# Side-chain replacements in a minibinder against a Streptomyces oxidase family protein

The target was a pyridoxamine 5'-phosphate oxidase family protein from Streptomyces.

Target sequence: MFLDNAFRALDRQECLRLLAKVPVGRVVYTRQALPAVLPVNFSLDTDTSVLLCTSPDSDLVRAIDGVVIAFEADEFDADTRSGWSVVVTGRADVVTDPAEHERLSQSGPASWMPLRDAVFVRIESELVTGRELRGTPGLR

Starting minibinder: SSIVERAKNIMREMVKDAELLEDPEFRQELLDLLRELSTEEVQAIYNEIKMFVEAVERNPEHEEPPEVVEEALKHLKEILEILKKELESR

Co-folded model of the target and the binder:
């Protein structure tokens, strides 16, 4: 990118590192044949998956279990007009193994919404893409 | 750290239960845990909750009933004030 230093494509490792810096992202999925977006708290489980928690009776769980979806997180500084965006695309699966559920209940993601019971969803990082936006000095 | 997670768990209980949020003894337990944390750790918790509140307020759809969302946001904003006051005391 010659004069277009405003956007830079990020590799997988850069993307995963950036995801670890923010606590909130967005699930992007299909609900009743329409796009839907839901903000969620999340964490990374190892280097390979995104973990989130939600209600067991949620429309989200019914819509995404076993389905390929997208997860997006970003951080933007309005003062410098710089930041990044990362999209993880992969299959989402509800965690059903009781030992894994117990481990995630103790050390995994938790929501700031009052959940009655927690269900964990794992999104495999099958495709990870990202872009960095850098501010352009002197053109402000 | 396990102290950060204990503090977050107390705050999650406060979101669920207004009586706990207003209980002086429960508030003191939270403050005692926060004082064991570095300024950077407390700031990180503050930022996490603030980002969540902003995301929820900007999203027109929620899985929870509107009254549950509204009450949770109210409690989260009170918790943000507790964290802000703790940060300012340092």
């Amino acid at each position: 990118m010659f004069l277009d230093n405003a956007f830079r494509a990020l590799d997988r490792q850069e993307c995963l590192r950036l995801l670890a810096k923010v606590p909130v992202g967005r699930v992007v999925y299909t609900r009743q044949a329409l796009p839907a977006v839901l903000p969620v708290n999340f964490s990374l489980d190892t280097d390979t998956s995104v973990l989130l928690c939600t209600s067991p009776d949620s429309d989200l769980v019914r819509a995404i279990d076993g389905v390929v979806i997208a997860f997006e997180a970003d951080e933007f500084d309005a003062d410098t007009r710089s930041g990044w965006s990362v999209v993880v695309t992969g299959r989402a699966d509800v965690v059903t193994d009781p030992a894994e559920h117990e481990r995630l209940s103790q050390s995994g993601p938790a929501s700031w919404m009052p959940l009655r019971d927690a269900v964990f969803v794992r999104i495999e990082s099958e495709l990870v893409t990202g872009r960095e936006l850098r501010g352009t000095p002197g053109l402000r | 750290s396990s102290i950060v997670e204990r503090a977050k768990n107390i705050m999650r209980e406060m979101v669920k239960d207004a009586e706990l949020l207003e209980d002086p003894e429960f508030r003191q337990e939270l403050l005692d845990l926060l004082r064991e944390l570095s300024t950077e750790e407390v700031q990180a918790i503050y930022n996490e909750i603030k980002m969540f509140v902003e995301a929820v307020e900007r999203n027109p759809e929620h899985e929870e009933p509107p009254e549950v969302v509204e009450e949770a946001l109210k409690h989260l904003k009170e918790i943000l004030e507790i964290l802000k006051k703790e940060l300012e005391s340092r």

All structures described here were modeled, and every binding outcome is a prediction drawn from them rather than a measurement.

1. With Asn59Phe, Glu63Pro and Leu73Ile, computed binding held level, so the starting design remained the template. Phe59 exchanged a hydrogen bond to the backbone of target Val37 for packing against Arg26 and Val37, keeping Pro39. Pro63 retained target Leu38 and Ser58 but lost the hydrogen bond to Leu60's backbone. Position 73 made no lasting contact. New packing may have offset the lost bonds.

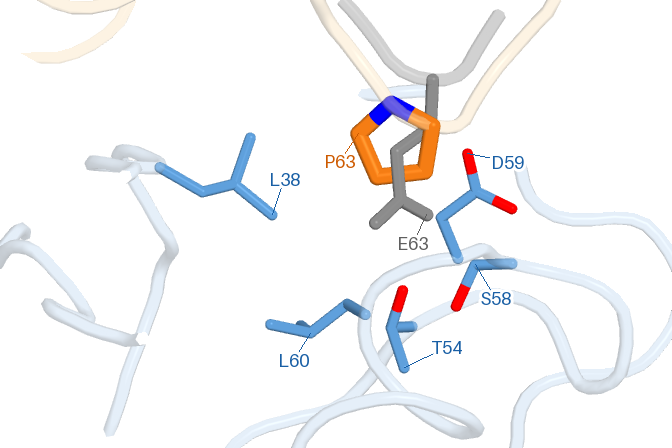
Glu63Pro near target Leu38, Ser58 and Leu60, with the old side chain gray, the new one orange and target residues blue. The close-ups each come from a single predicted structure, whose polar contacts are dashed; only those that persist from model to model count as bonds in the text.

2. The variant carrying Glu48Ala, Ala55Gly and Glu61Asp scored far below the template. No reliable complex emerged. In the template, Glu48 packed against target Pro23 and hydrogen-bonded to Trp112, Ala55 touched Pro39, and Glu61 formed a salt bridge with Arg31. Shortening these side chains together probably removed too much support.

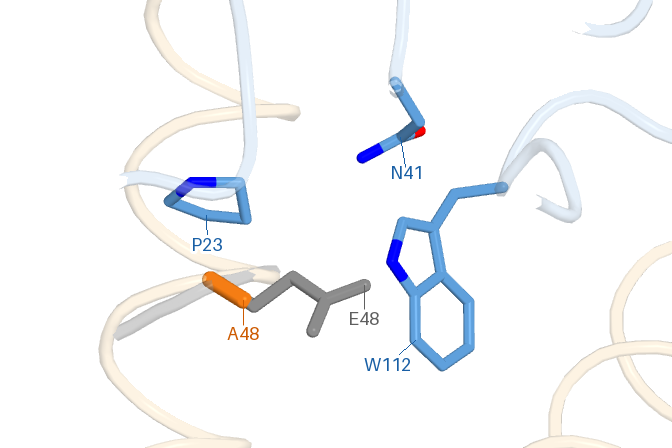
Glu48Ala, laid onto the template's pose, near target Pro23, Asn41 and Trp112.

3. Computed binding went down with Phe52Tyr, Ala55Ser and Glu61Asn. Tyr52 kept target Trp112 and Met113 but traded Asn41 for Val24, while Ser55 still met Pro39. Neutral Asn61 lost the Arg31 salt bridge, and binder Glu63 lay near the like-charged target Asp59. Poorer electrostatics, or hydroxyls at largely nonpolar sites, could account for the decline.

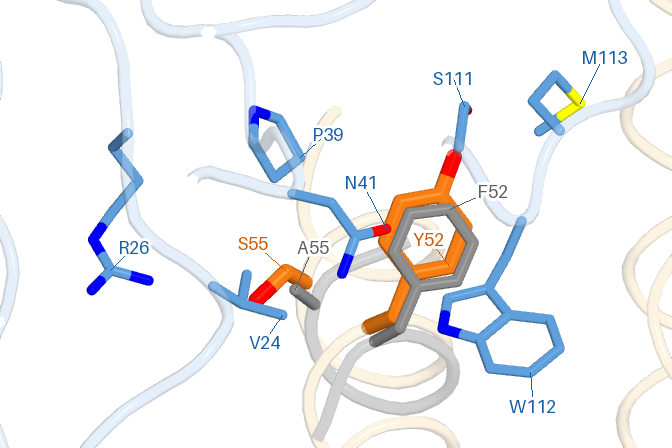
Phe52Tyr and Ala55Ser among target Val24, Pro39, Asn41, Trp112 and Met113.

4. Asn59Phe and Glu63Pro, without the replacement at 73, scored on a par with the template and were not retained. Backbone hydrogen bonds again gave way to packing, Phe59 against target Val37 and Pro39, and Pro63 against Leu38 and Ser58. Comparison with the first variant suggested that Leu73Ile mattered little here.

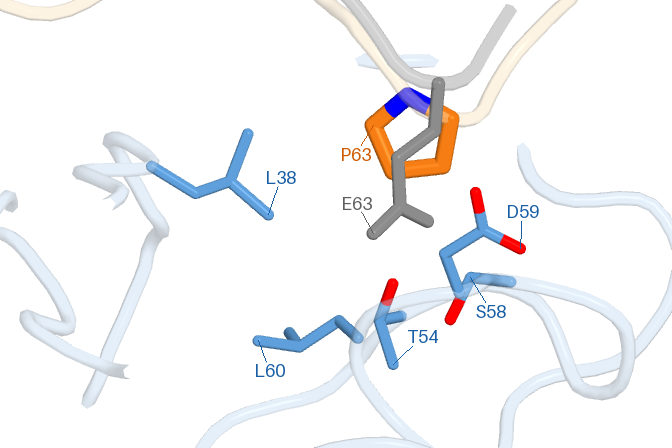
Glu63Pro beside target Leu38, Ser58 and Leu60.

5. Ile3Ala, Asn59Val and Glu63Pro scored above the template, and this variant replaced it. Val59 rested on target Pro39 and Pro63 on Leu38, without the former hydrogen bonds; position 3 had no persistent contact. Binder Val15, His62 and Glu64 engaged target Pro114, Met113 and Ser55, respectively, but had also done so in variant 4. The difference therefore pointed to compact Val59, to Ala3, or to both.

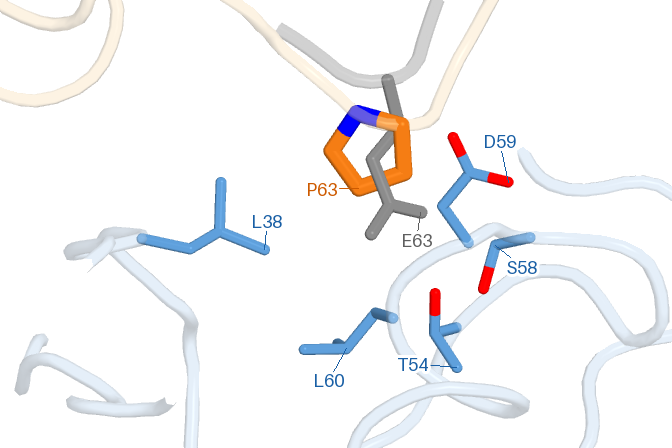
Glu63Pro with target Leu38, Ser58 and Leu60 nearby.

6. Computed binding went down when Ser1Met and Val59Phe were introduced. Phe59 added target Val37 to the existing Pro39 contact, while position 1 stayed out of the interface. The extra packing did not explain the loss, although an aromatic ring may have suited this loop less well than valine.

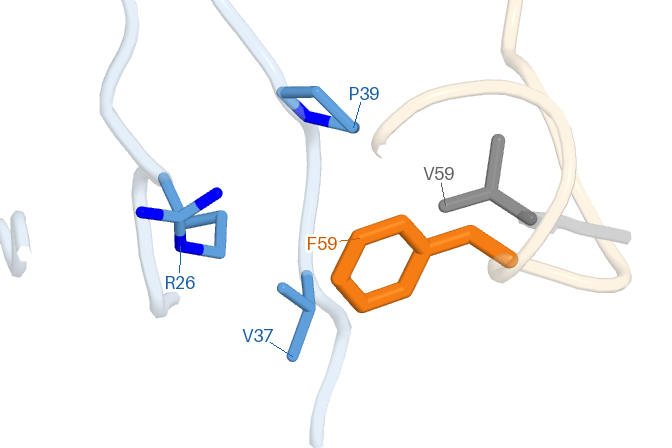
Val59Phe near target Arg26, Val37 and Pro39.

7. Lys8Trp, Met11Phe and Ile49Val together scored far below the template. The complex could not be modeled with confidence. All three original side chains had packed against target Trp112. Substituting rigid rings for flexible chains while trimming the isoleucine plausibly deformed the pocket around that indole.

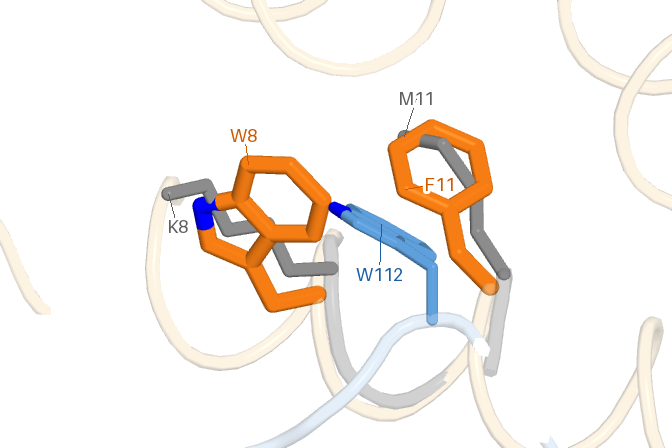
Lys8Trp and Met11Phe around target Trp112, with the variant laid onto the template's pose.

8. With Asp32Glu, Leu73Ile and Glu78Gln, computed binding went up, and all three entered the template. None of these positions touched the target consistently, before or after. Binder Pro63 gained packing against target Leu60, perhaps through a small adjustment of the fold, but the contacts offered no direct explanation.

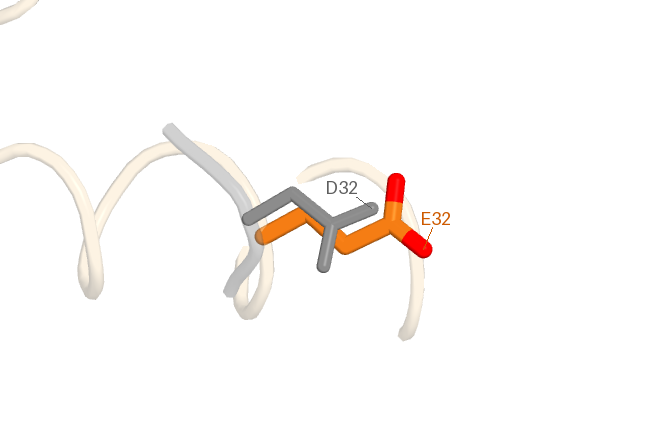
Asp32Glu, with no target residue close enough to be drawn.

9. The pair Ile10Ala and Leu37Met scored below the template. Neither site made lasting target contacts, yet binder His62 lost target Leu38 and binder Pro63 lost target Leu60. Altered packing within the binder may have been transmitted to this loop.

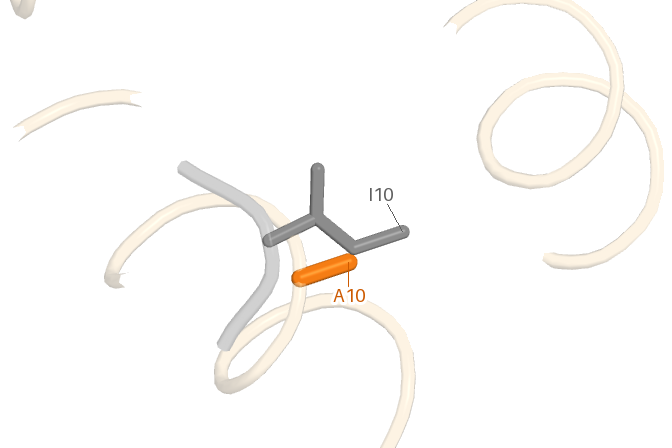
Ile10Ala, too far from the target for any of its residues to appear.

10. Computed binding went down sharply with Ile10Ala, Val59Phe and His75Arg. Phe59 again reached target Val37 as well as Pro39, while positions 10 and 75 remained outside the interface. Binder Pro63 lost target Leu60, as in the previous variant containing Ala10. Both Ala10 and Phe59 had appeared in earlier declines, but neither was tested alone.

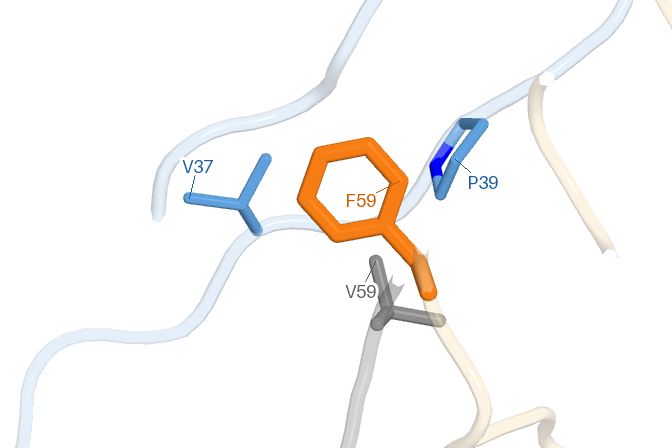
Val59Phe against target Val37 and Pro39.

11. A variant with Ala55Glu and Val59Asn scored far below the template. Glu55 formed a salt bridge with target Arg26, Asn59 recovered its hydrogen bond to the Val37 backbone, and both still packed on Pro39. The cost of stripping water from polar groups beside the proline may have exceeded what the new bonds returned.

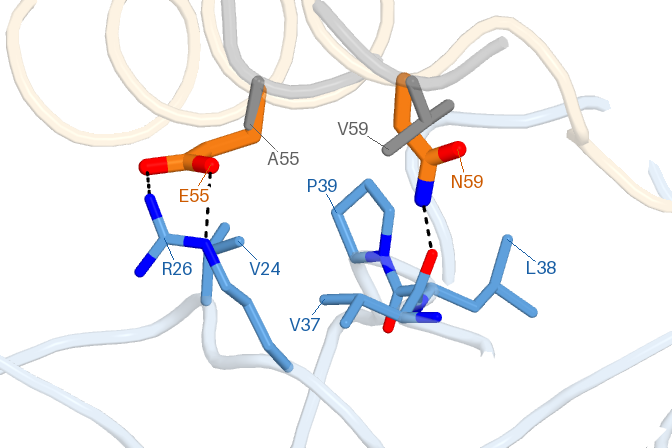
Val59Asn and Ala55Glu near target Arg26, Val37 and Pro39.

12. On introducing Lys16Trp, Met51Val and Pro63Ile, computed binding went down steeply. Trp16 spread over target Pro114, Leu115 and Arg116, where lysine had only grazed Pro114, and Ile63 added Ser58. However, Val51 kept Val24 but no longer reached Pro23. Binder His62 lost target Leu38 and Met113, and binder Glu64 its hydrogen bond to target Ser55, suggesting that proline had helped shape the loop.

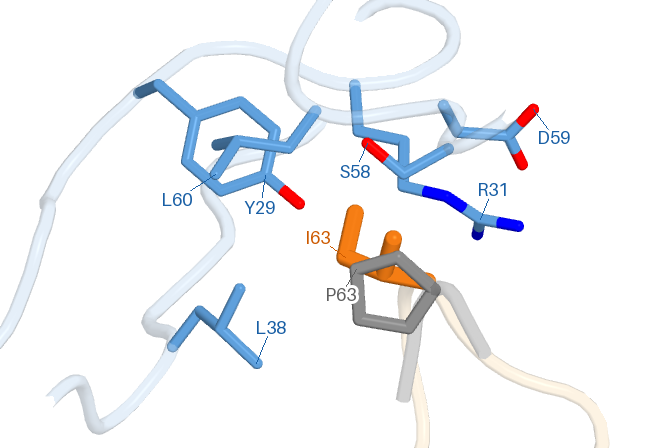
Pro63Ile among target Leu38, Ser58 and Leu60.

13. Glu61Phe with Ala72Gly scored above the template and became its successor. Phe61 packed against target Arg31 in place of the salt bridge, possibly through a cation–π interaction. Gly72 gave up target Met113 and only brushed Pro114, while binder Val68 gained Pro114 and binder Glu64 bonded to the backbone of target Ser55. Removing the methyl group may have let the helix settle closer, though the two replacements were not separated.

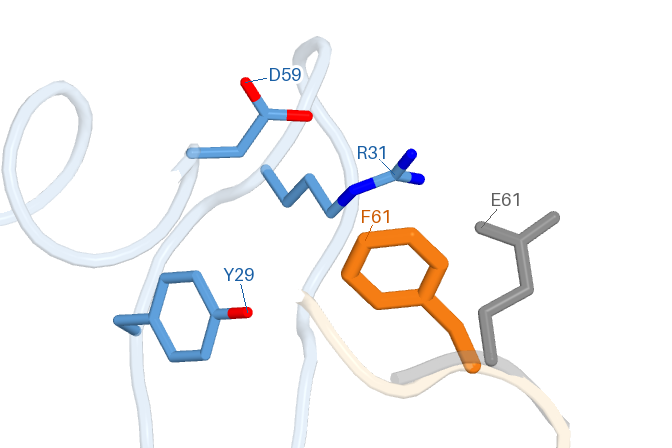
Glu61Phe near target Tyr29, Arg31 and Asp59.

14. Computed binding went down with Val15Ile, Ala55Gly and Val68Thr. Ile15 added target Trp112 to its Pro114 contact, and the more polar Thr68 still met Pro114. Gly55 nearly lost target Pro39, while binder Met51 and Phe52 lost Pro23 and Val24, respectively. Glycine may have left a gap and loosened that helix.

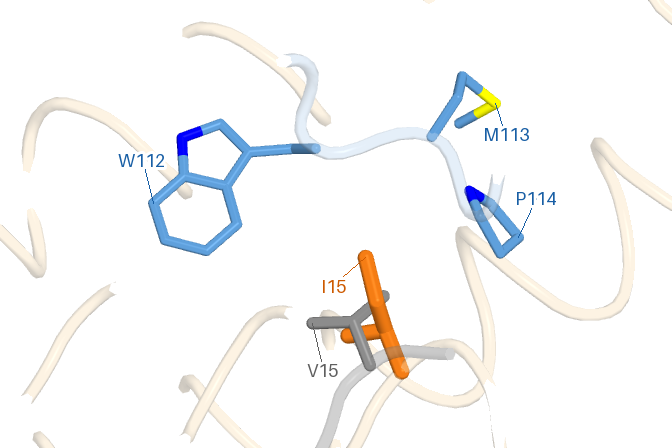
Val15Ile beside target Trp112, Met113 and Pro114.

15. Met11Glu, Glu48Asp and Leu76Tyr scored far below the template. The binder shifted, and Glu11 and Asp48 lost target Trp112, barely reaching Pro23. Tyr76 kept Trp112 and hydrogen-bonded to target Asn41, but binder Lys8 and Arg12 also left the indole. A new charge and a shorter hydrogen-bond acceptor probably spoiled the pocket.

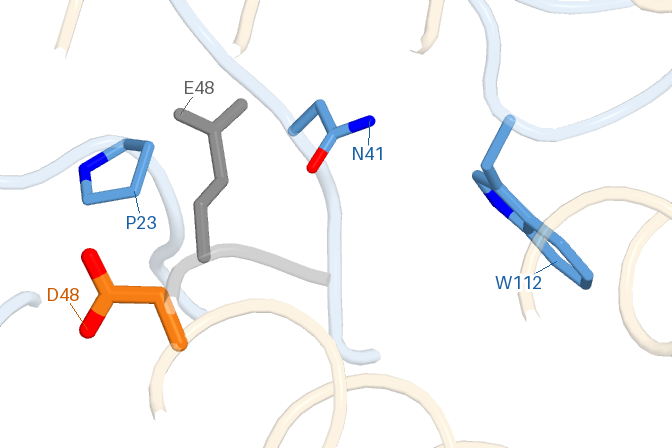
Glu48Asp near target Pro23, Asn41 and Trp112.

16. Computed binding went down markedly with Glu48Tyr, Pro63Gly and Glu64Asp. In a displaced pose, Tyr48 lay against target Lys21, Val22 and Pro23, without glutamate's bond to Trp112. Gly63 lost target Leu38 and Leu60, and Asp64 kept Leu115 but no longer bonded to Ser55. Lost polar anchors and a more flexible loop probably both contributed.

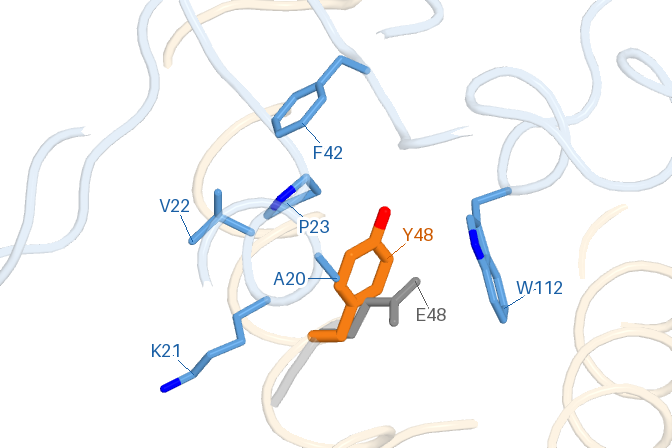
Glu48Tyr near target Lys21, Val22, Pro23 and Trp112, with the old binder laid onto the new pose.

Variant 13 was the best design, with a confidently modeled interface and computed binding far above that of the start. It carried Ile3Ala, Asp32Glu, Asn59Val, Glu61Phe, Glu63Pro, Ala72Gly, Leu73Ile and Glu78Gln.

Final minibinder: SSAVERAKNIMREMVKDAELLEDPEFRQELLELLRELSTEEVQAIYNEIKMFVEAVERVPFHPEPPEVVEEGIKHLKQILEILKKELESR

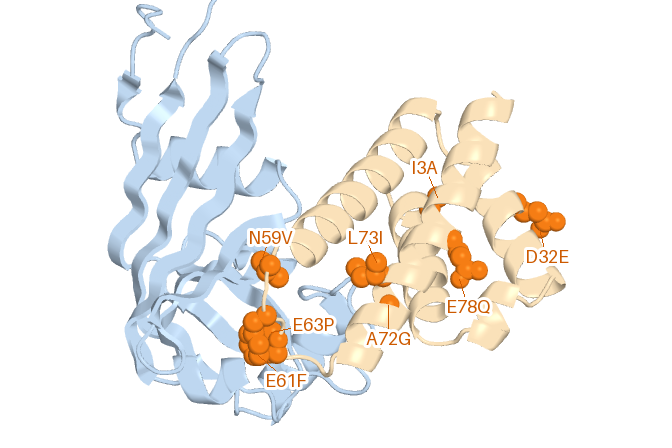
The final complex, with the target pale blue, the binder pale orange and side chains that differ from the start as orange spheres.

The predictions favored enclosing target Trp112 with binder Lys8, Met11, Arg12, Ile49, Phe52 and Leu76, with glutamate at 48 supplying a hydrogen bond. Around target Met113 and Pro114, they favored mostly nonpolar packing from Val15, Val56, Val68 and Val69, with glycine accommodated at 72. Binder Met51 covered target Pro23 and Val24, while target Pro39 appeared to prefer small nonpolar partners, alanine at 55 and valine at 59. In the binder's loop, the favored combination was an aromatic ring at 61 against target Arg31, His62 and a rigid proline at 63 against Leu38, and glutamate at 64 reaching Ser55.

Because replacements came in groups, these preferences remained inferences. The predictions argued against reshaping the Trp112 pocket, replacing Glu48 or Pro63, putting glycine or polar groups at 55, and exchanging Val59 for a bulky or polar residue. Added contacts alone did not ensure stronger predicted binding.